Side-chain replacements in a minibinder against a DUF5615 protein

The target is a bacterial DUF5615 domain-containing protein.

Target sequence: MKLLFDENISYRVAKKLEPVTECLHVSRSGLKMPAKDAQIWNFAKKNNYIIVTFDEDFEDMSNLYGFPPKVILLRFGNSSTQELVEKLTFKLPEIKQFYDSEVYGLLEMF

Starting binder sequence: MRIVPTEYTVEYIPRTGKYIVRANLIKENDETGRRLISLRYDGVADTPEEAEVALEAAKAFMERVAEREAQ

This is the structural model for those sequences.
């Protein structure tokens, strides 16, 4: 299971999650920064990442193109880095089931 | 907080010609009875037949998730 965090999520979130799941922040992807949404989409597709984002543009792309790549859309209110790490860690079993599914391409977390 | 049965919907998206199959795990506030959605999953299907298959898979999947969250 591989998570790709877009630029609107702190690099520190990815860093804190590395011990418990394979993940990458888009700033470490090799893409020219700032990366366009289409570049992030194609990178995630090619490398089998789930895109983790607050940006609803990725929901629009999921509805338009389907998957892969899969998208996790975060619908949390204001969250500190630590709160976000805790929420994602708690939901990892559900994220793993989502990753393994052949029928789901978008997970929204509230 | 109380966990209620999942809701399942199918929505046709004319712009893409695809079906969105949604499965929701719903939690309710015990004091108000107001629905709180914890997780929502979307599947994409190209035909009504594929949407039916995805819907049944979604039901099975969300039942497993609800069982985990109910403990």
């Amino acid at each position: 299971m591989k998570l790709l965090f877009d630029e609107n999520i702190s690099y520190r979130v990815a860093k804190k999650l590395e011990p418990v799941t394979e993940c990458l922040h888009v700033s470490r992807s090799g893409l020219k920064m700032p990366a366009k949404d289409a570049q992030i989409w194609n990178f995630a597709k090619k490398n089998n990442y789930i895109i983790v984002t607050f940006d609803e543009d990725f929901e629009d792309m999921s509805n338009l193109y389907g998957f892969p790549p899969k998208v996790i859309l975060l619908r949390f209110g204001n969250s500190s880095t630590q709160e976000l790490v805790e929420k994602l860690t708690f939901k990892l079993p559900e994220i793993k089931q989502f990753y393994d599914s052949e029928v789901y391409g978008l997970l929204e977390m509230f | 907080m109380r966990i209620v049965p999942t809701e399942y919907t199918v929505e046709y998206i004319p712009r893409t010609g695809k079906y969105i199959v949604r499965a929701n795990l719903i939690k309710e506030n015990d004091e108000t009875g107001r629905r709180l959605i914890s997780l929502r999953y979307d599947g994409v299907a190209d035909t009504p037949e594929e949407a039916e298959v995805a819907l049944e898979a979604a039901k099975a999947f969300m039942e497993r998730v609800a069982e985990r969250e109910a403990q």

All structures and binding effects here are computed, not measured.

Mutant 1. What does G43E, in strand 3 of the starting binder, do?

Prediction: Predicted affinity is essentially unchanged. Glycine only grazes target V103, Y104 and G105, whereas glutamate rests against V103 and Y104. Binder A58 loses its contact with target Y104, which may cancel the gain. The starting design stays.

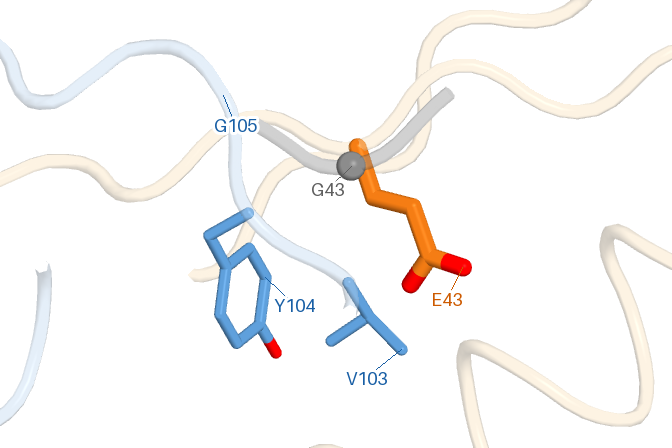
G43E beside target V103, Y104 and G105, with the old side chain gray, the new one orange and target residues blue. Here and below, any dashes link polar atoms that lie close in one sampled model; only those that persist from model to model count as bonds in the text.

Mutant 2. How does the binder fare with T16E in a loop and A57R in helix 1?

Prediction: The modelled interface deteriorates sharply. Originally, T16 lies against target L64, and A57 brushes target V103 and Y104. The mutant cannot be placed reliably on the target. A charge beside the leucine may be unfavorable, but neither replacement is tested alone.

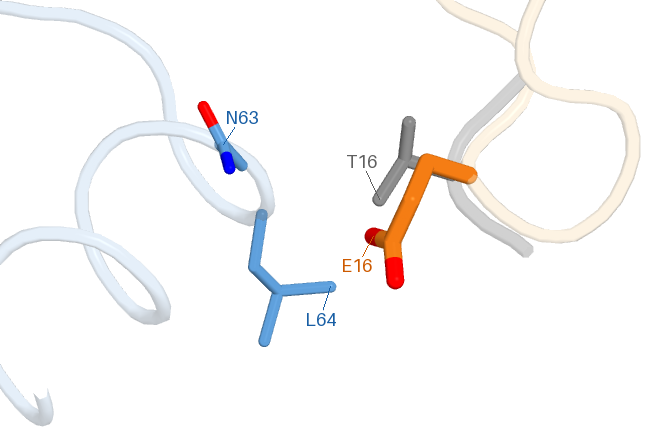
T16E near target N63 and L64, with the mutant superimposed on the earlier pose.

Mutant 3. What follows from R15E in a binder loop and L25P in strand 2?

Prediction: This mutant is predicted to bind more weakly. Neither original residue touches the target consistently, yet the binding pose becomes uncertain. Contacts do not explain this, though proline, lacking a backbone NH, could disturb the binder's sheet.

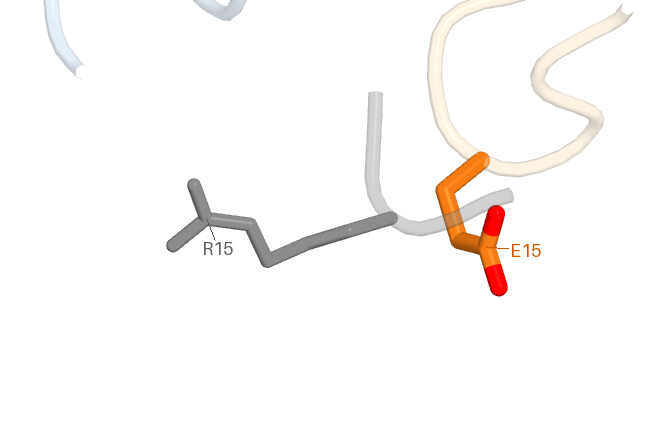
R15E, with no target residue near enough to draw.

Mutant 4. What happens when binder helix 1 takes A57I and F61Q?

Prediction: The pair is predicted to be tolerated, with no clear gain, and is not kept. I57 makes fuller contact with target V103 than alanine does. F61 lies against target Q97 and Y104, while Q61 merely skims S101, E102 and Y104. Among other shifts, binder K27 gains a salt bridge to target E94 and binder E69 loses one to target K91, so gains and losses may balance.

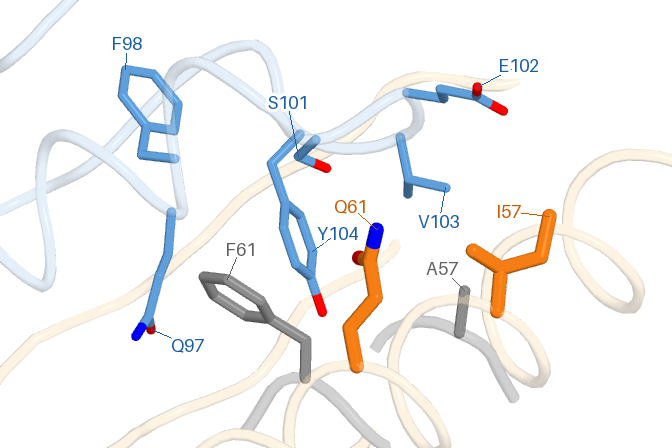
F61Q and A57I among target Q97, F98 and S101 through Y104.

Mutant 5. How do R40K in strand 3 and R68L in helix 1 affect the binder?

Prediction: They are predicted to destabilize the complex. R40 forms salt bridges with target E59 and E108 and a backbone hydrogen bond with E108. R68 touches target P93 and pairs with E94. Disturbing these charge pairs may be costly, but the mutant has no dependable pose to show which matters.

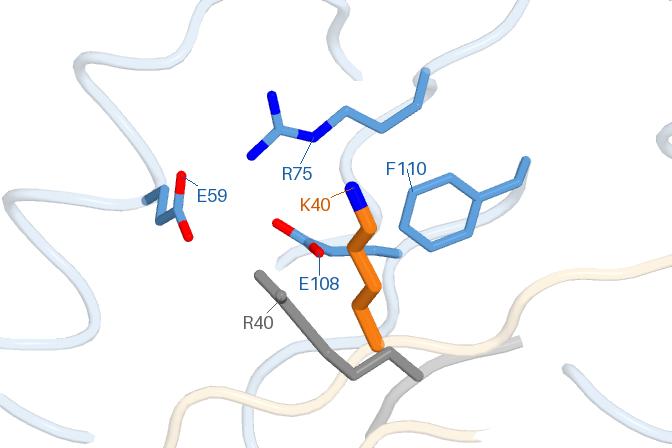
R40K overlaid on the earlier pose, near target E59, R75, E108 and F110.

Mutant 6. What does A58Q alone do in binder helix 1?

Prediction: Predicted affinity rises. Alanine contacts target Y104, while the longer glutamine reaches both V103 and Y104, and binder V44 picks up target N63. Broader coverage of the target's loop plausibly helps. A58Q is carried forward in the best design so far.

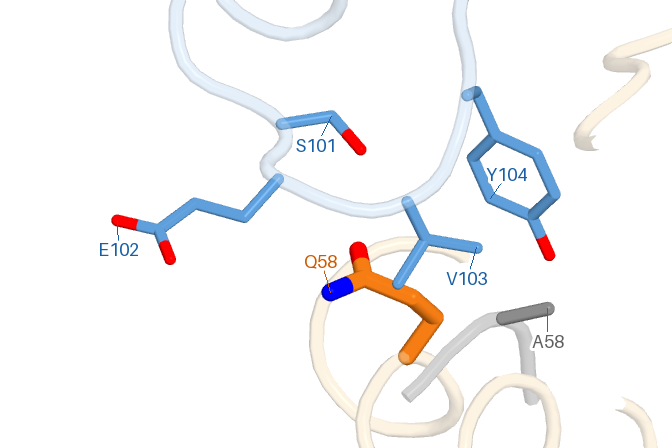
A58Q beside target S101, E102, V103 and Y104.

Mutant 7. What is the effect of adding F61Y in the same helix?

Prediction: It is predicted to be severely damaging. F61 nestles against target Q97, S101 and Y104, but with tyrosine no reliable pose emerges. The only difference is a hydroxyl, which may be hard to accommodate where the phenylalanine ring sits.

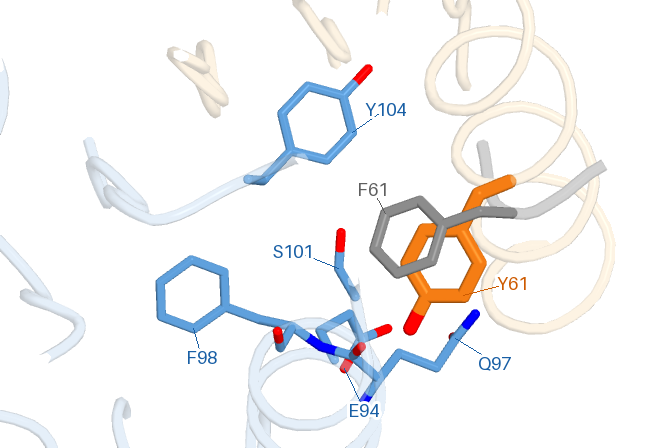
F61Y superimposed on the earlier pose, amid target E94, Q97, F98, S101 and Y104.

Mutant 8. How does the binder respond to T16Q in its loop and A54W in helix 1?

Prediction: Predicted affinity falls steeply. Beforehand, T16 contacts target L64 and A54 just reaches target V103; afterwards, the binder's placement is uncertain. Tryptophan may be too bulky, although losing T16, as in mutant 2, could also be responsible.

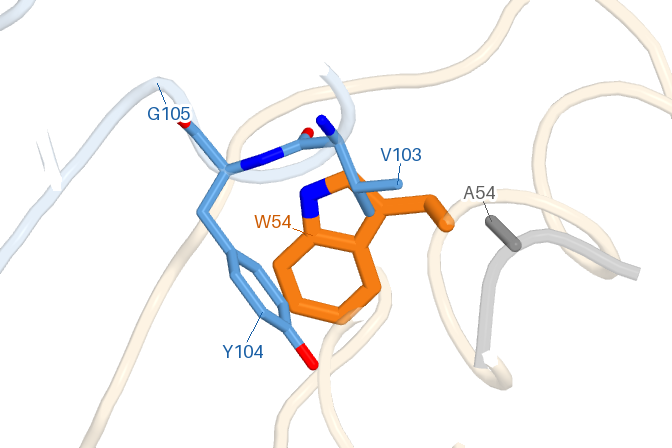
A54W overlaid on the earlier pose, beside target V103, Y104 and G105.

Mutant 9. What comes of R40K and Y41R in binder strand 3?

Prediction: The mutant is predicted to bind far more weakly. In the best design so far, R40 pairs with target E108 and touches F110, while Y41 lies against target F98, Y104 and L107. No trustworthy pose remains. Arginine probably suits that hydrophobic patch poorly, but R40K may share the blame.

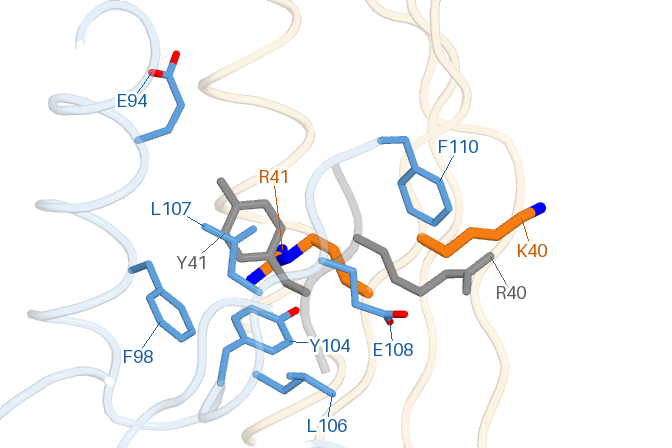
R40K and Y41R on the earlier pose, with target residues including F98, Y104, L107, E108 and F110.

Mutant 10. What about I37V and D42T in the same strand?

Prediction: The modelled interface improves greatly. V37 contacts target F110, whereas I37 has no steady partner in the preceding best design. T42 retains aspartate's backbone hydrogen bonds to target G105 and L106 and its packing against L106, while removing a negative charge near target E108. Binder R68 also regains its salt bridge to target E94. Relief of repulsion is a plausible contributor, though the replacements are not separated. Both are kept.

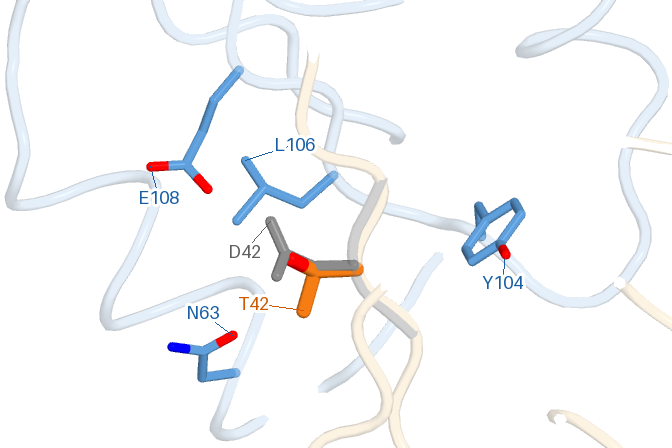
D42T with target N63, Y104, L106 and E108.

Mutant 11. How do K18N in strand 2 and T42M in strand 3 affect this binder?

Prediction: They are predicted to destabilize the complex strongly. N18 loses lysine's faint contact with target N63 and L64. M42 preserves threonine's contacts, but the pose shifts, separating binder T16, I20 and V37 from target L64, N63 and F110, respectively. Methionine's length may contribute to the displacement.

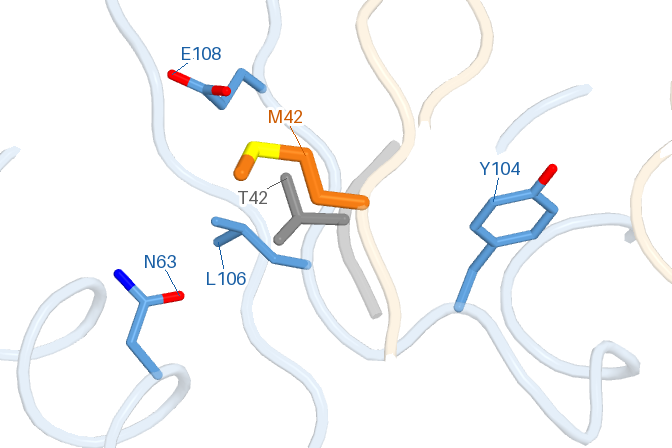
T42M near target N63, Y104, L106 and E108.

Mutant 12. What if binder strand 3 takes V37L and T42I?

Prediction: Predicted affinity falls a long way. L37 still touches target F110, and I42 keeps threonine's contacts while also meeting target E108. The contacts offer little explanation, though a nonpolar group in place of the hydroxyl may be a poor neighbor for that carboxylate.

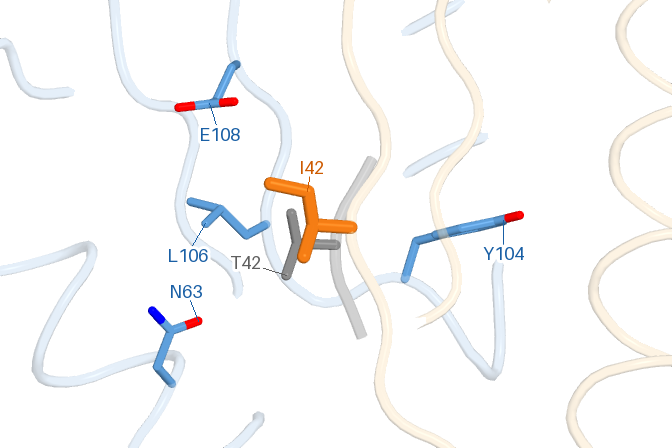
T42I alongside target N63, Y104, L106 and E108.

Mutant 13. What results from V37I in binder strand 3 with F61Y in helix 1?

Prediction: The modelled interface deteriorates. Residue 37 moves from target F110 to F90. Y61 hydrogen-bonds to target Q97 but gives up Y104. Binder R68 and E69 lose their salt bridges to target E94 and K91, and new contacts, including one from binder K27 to E94, apparently do not compensate.

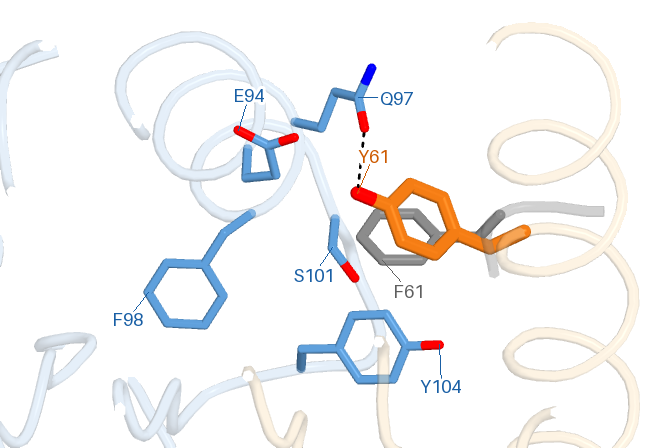
F61Y among target E94, Q97, F98, S101 and Y104.

Mutant 14. How does the binder fare with Y41F and T42R in strand 3?

Prediction: The pair is predicted to be highly damaging. F41 retains tyrosine's partners, and R42 keeps the backbone bonds while adding salt bridges to target E59 and E108. However, binder T16 loses target L64, and binder I20 and V44 lose target N63. As with methionine, a long side chain at 42 may cost packing nearby.

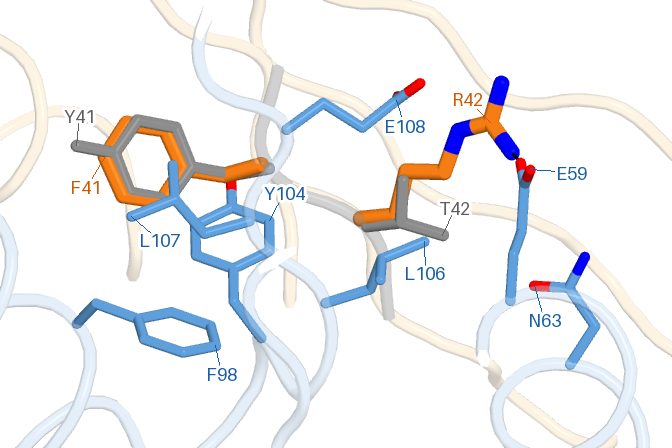
T42R and Y41F with target E59, N63, F98, Y104 and L106 through E108.

Mutant 15. What do A57R and R68L do together in binder helix 1?

Prediction: This mutant is predicted to bind more tightly. Where A57 has no steady contact, R57 forms a salt bridge with target E102 and leans on V103, which binder Q58 releases. L68 gives up arginine's salt bridge to target E94 and hydrogen bond to the F90 backbone, but lies against P93 and E94. Binder F61 gains target F98 and S101, plus a backbone hydrogen bond to Q97. Both replacements are kept. Each also occurs in an earlier loss (mutants 2 and 5), so a pair's outcome need not apply to each member.

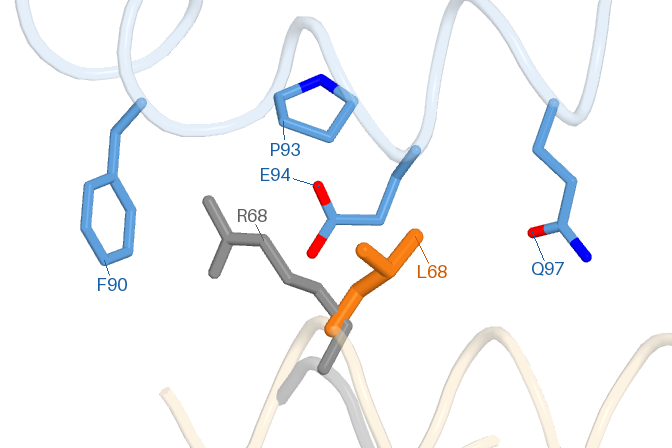
R68L beside target F90, P93, E94 and Q97.

Mutant 16. What happens with F61Y and R64G in that helix?

Prediction: Predicted affinity falls sharply. Y61 touches target E94 and Q97 but lacks phenylalanine's contacts with F98, S101 and Y104. G64 loses arginine's contact with target Q97, and glycine may also loosen the helix.

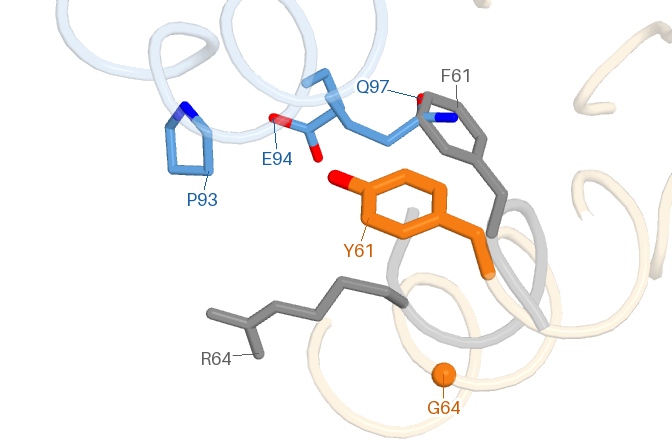
F61Y and R64G near target P93, E94 and Q97, with the old binder superimposed on the new pose.

Mutant 17. What does L68E alone do in binder helix 1?

Prediction: It is predicted to be damaging. Glutamate still touches target P93 and E94, but sets a negative charge beside E94, making repulsion a likely cause. Binder F61 also loses its backbone hydrogen bond to target Q97, and binder R64 no longer rests on that residue.

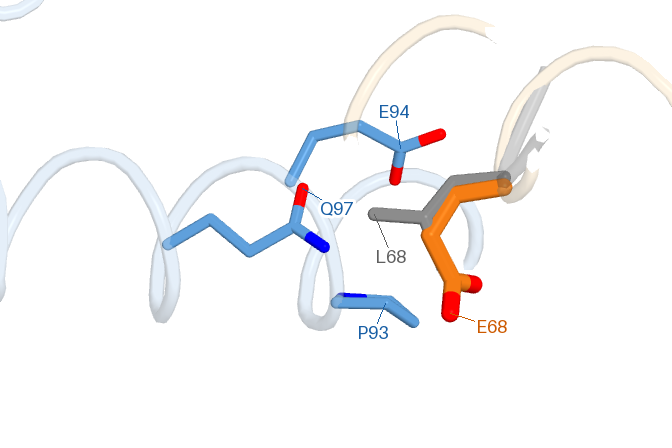
L68E next to target P93, E94 and Q97.

Mutant 18. How do S38D in strand 3 and F61Y in helix 1 affect the binder?

Prediction: The modelled interface deteriorates greatly. D38 keeps serine's backbone bond to target F110 and adds a salt bridge to K91, but Y61 retains only target Q97. Despite new contacts elsewhere with target V103 and Y104, binder T16 and I20 leave target L64 and N63. Given mutant 7, tyrosine is the likelier cause.

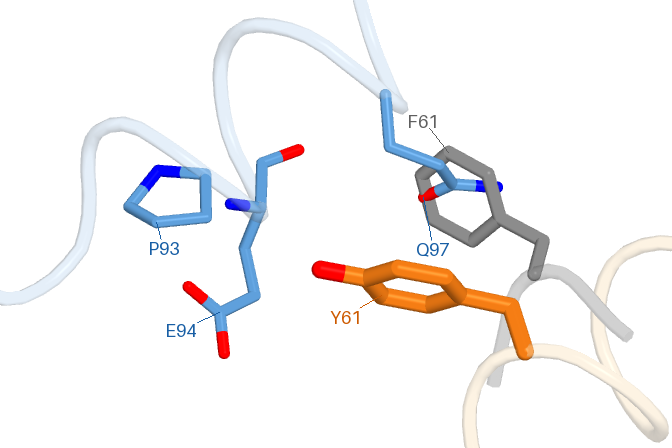
F61Y near target P93, E94 and Q97, with the old binder overlaid on the new pose.

Mutant 19. What follows from V65L and L68V in binder helix 1?

Prediction: The mutant is predicted to bind much more weakly. L65 meets target Q97 more fully than valine does, but V68 loses target P93 and E94, perhaps because it is too short. Binder Q58 also loses a hydrogen bond to target Y104, and binder F61 parts from target F98 and S101.

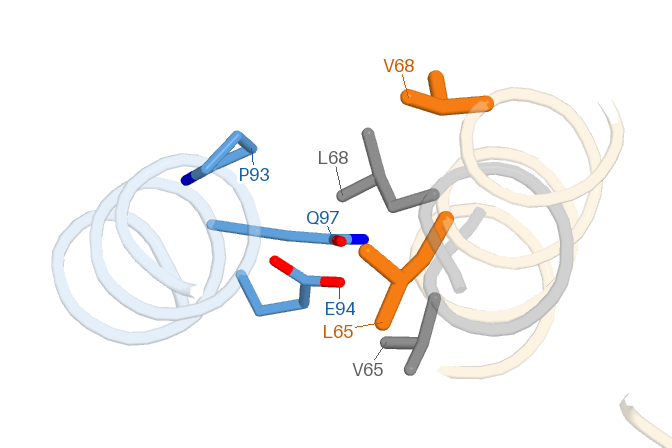
L68V and V65L with target P93, E94 and Q97.

The best design overall is mutant 15, which carries I37V, D42T, A57R, A58Q and R68L. Its interface is modelled with confidence, and it is predicted to bind far more tightly than the starting design.

Final binder sequence: MRIVPTEYTVEYIPRTGKYIVRANLIKENDETGRRLVSLRYTGVADTPEEAEVALERQKAFMERVAELEAQ

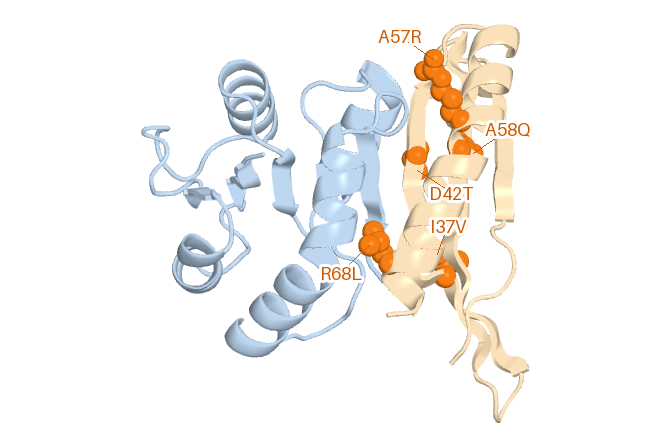
The final complex, with the target pale blue, the binder pale orange and side chains that differ from the start as orange spheres.

The predictions favor a binder whose strand 3 pairs with the target's backbone from G105 to F110, through binder positions 38, 40 and 42. Along that strand they favor valine at 37 against target F110, arginine at 40 beside target E108, and an aromatic ring at 41 against target F98, Y104 and L107. Position 42 appears to suit small, uncharged, polar threonine. These preferences are inferred from paired replacements.

On binder helix 1, the predictions favor arginine at 57 near target E102, glutamine at 58 against target Y104, and leucine at 68 over target P93 and E94. Phenylalanine suits position 61, between target Q97 and Y104, although glutamine is tolerated there alongside A57I.

They disfavor tyrosine at binder position 61 and glutamate at 68 and, less certainly, aspartate or larger side chains at 42. They also favor keeping binder T16 and I20 against target L64 and N63: mutants that lose these contacts are predicted to bind much more weakly, even when they gain salt bridges.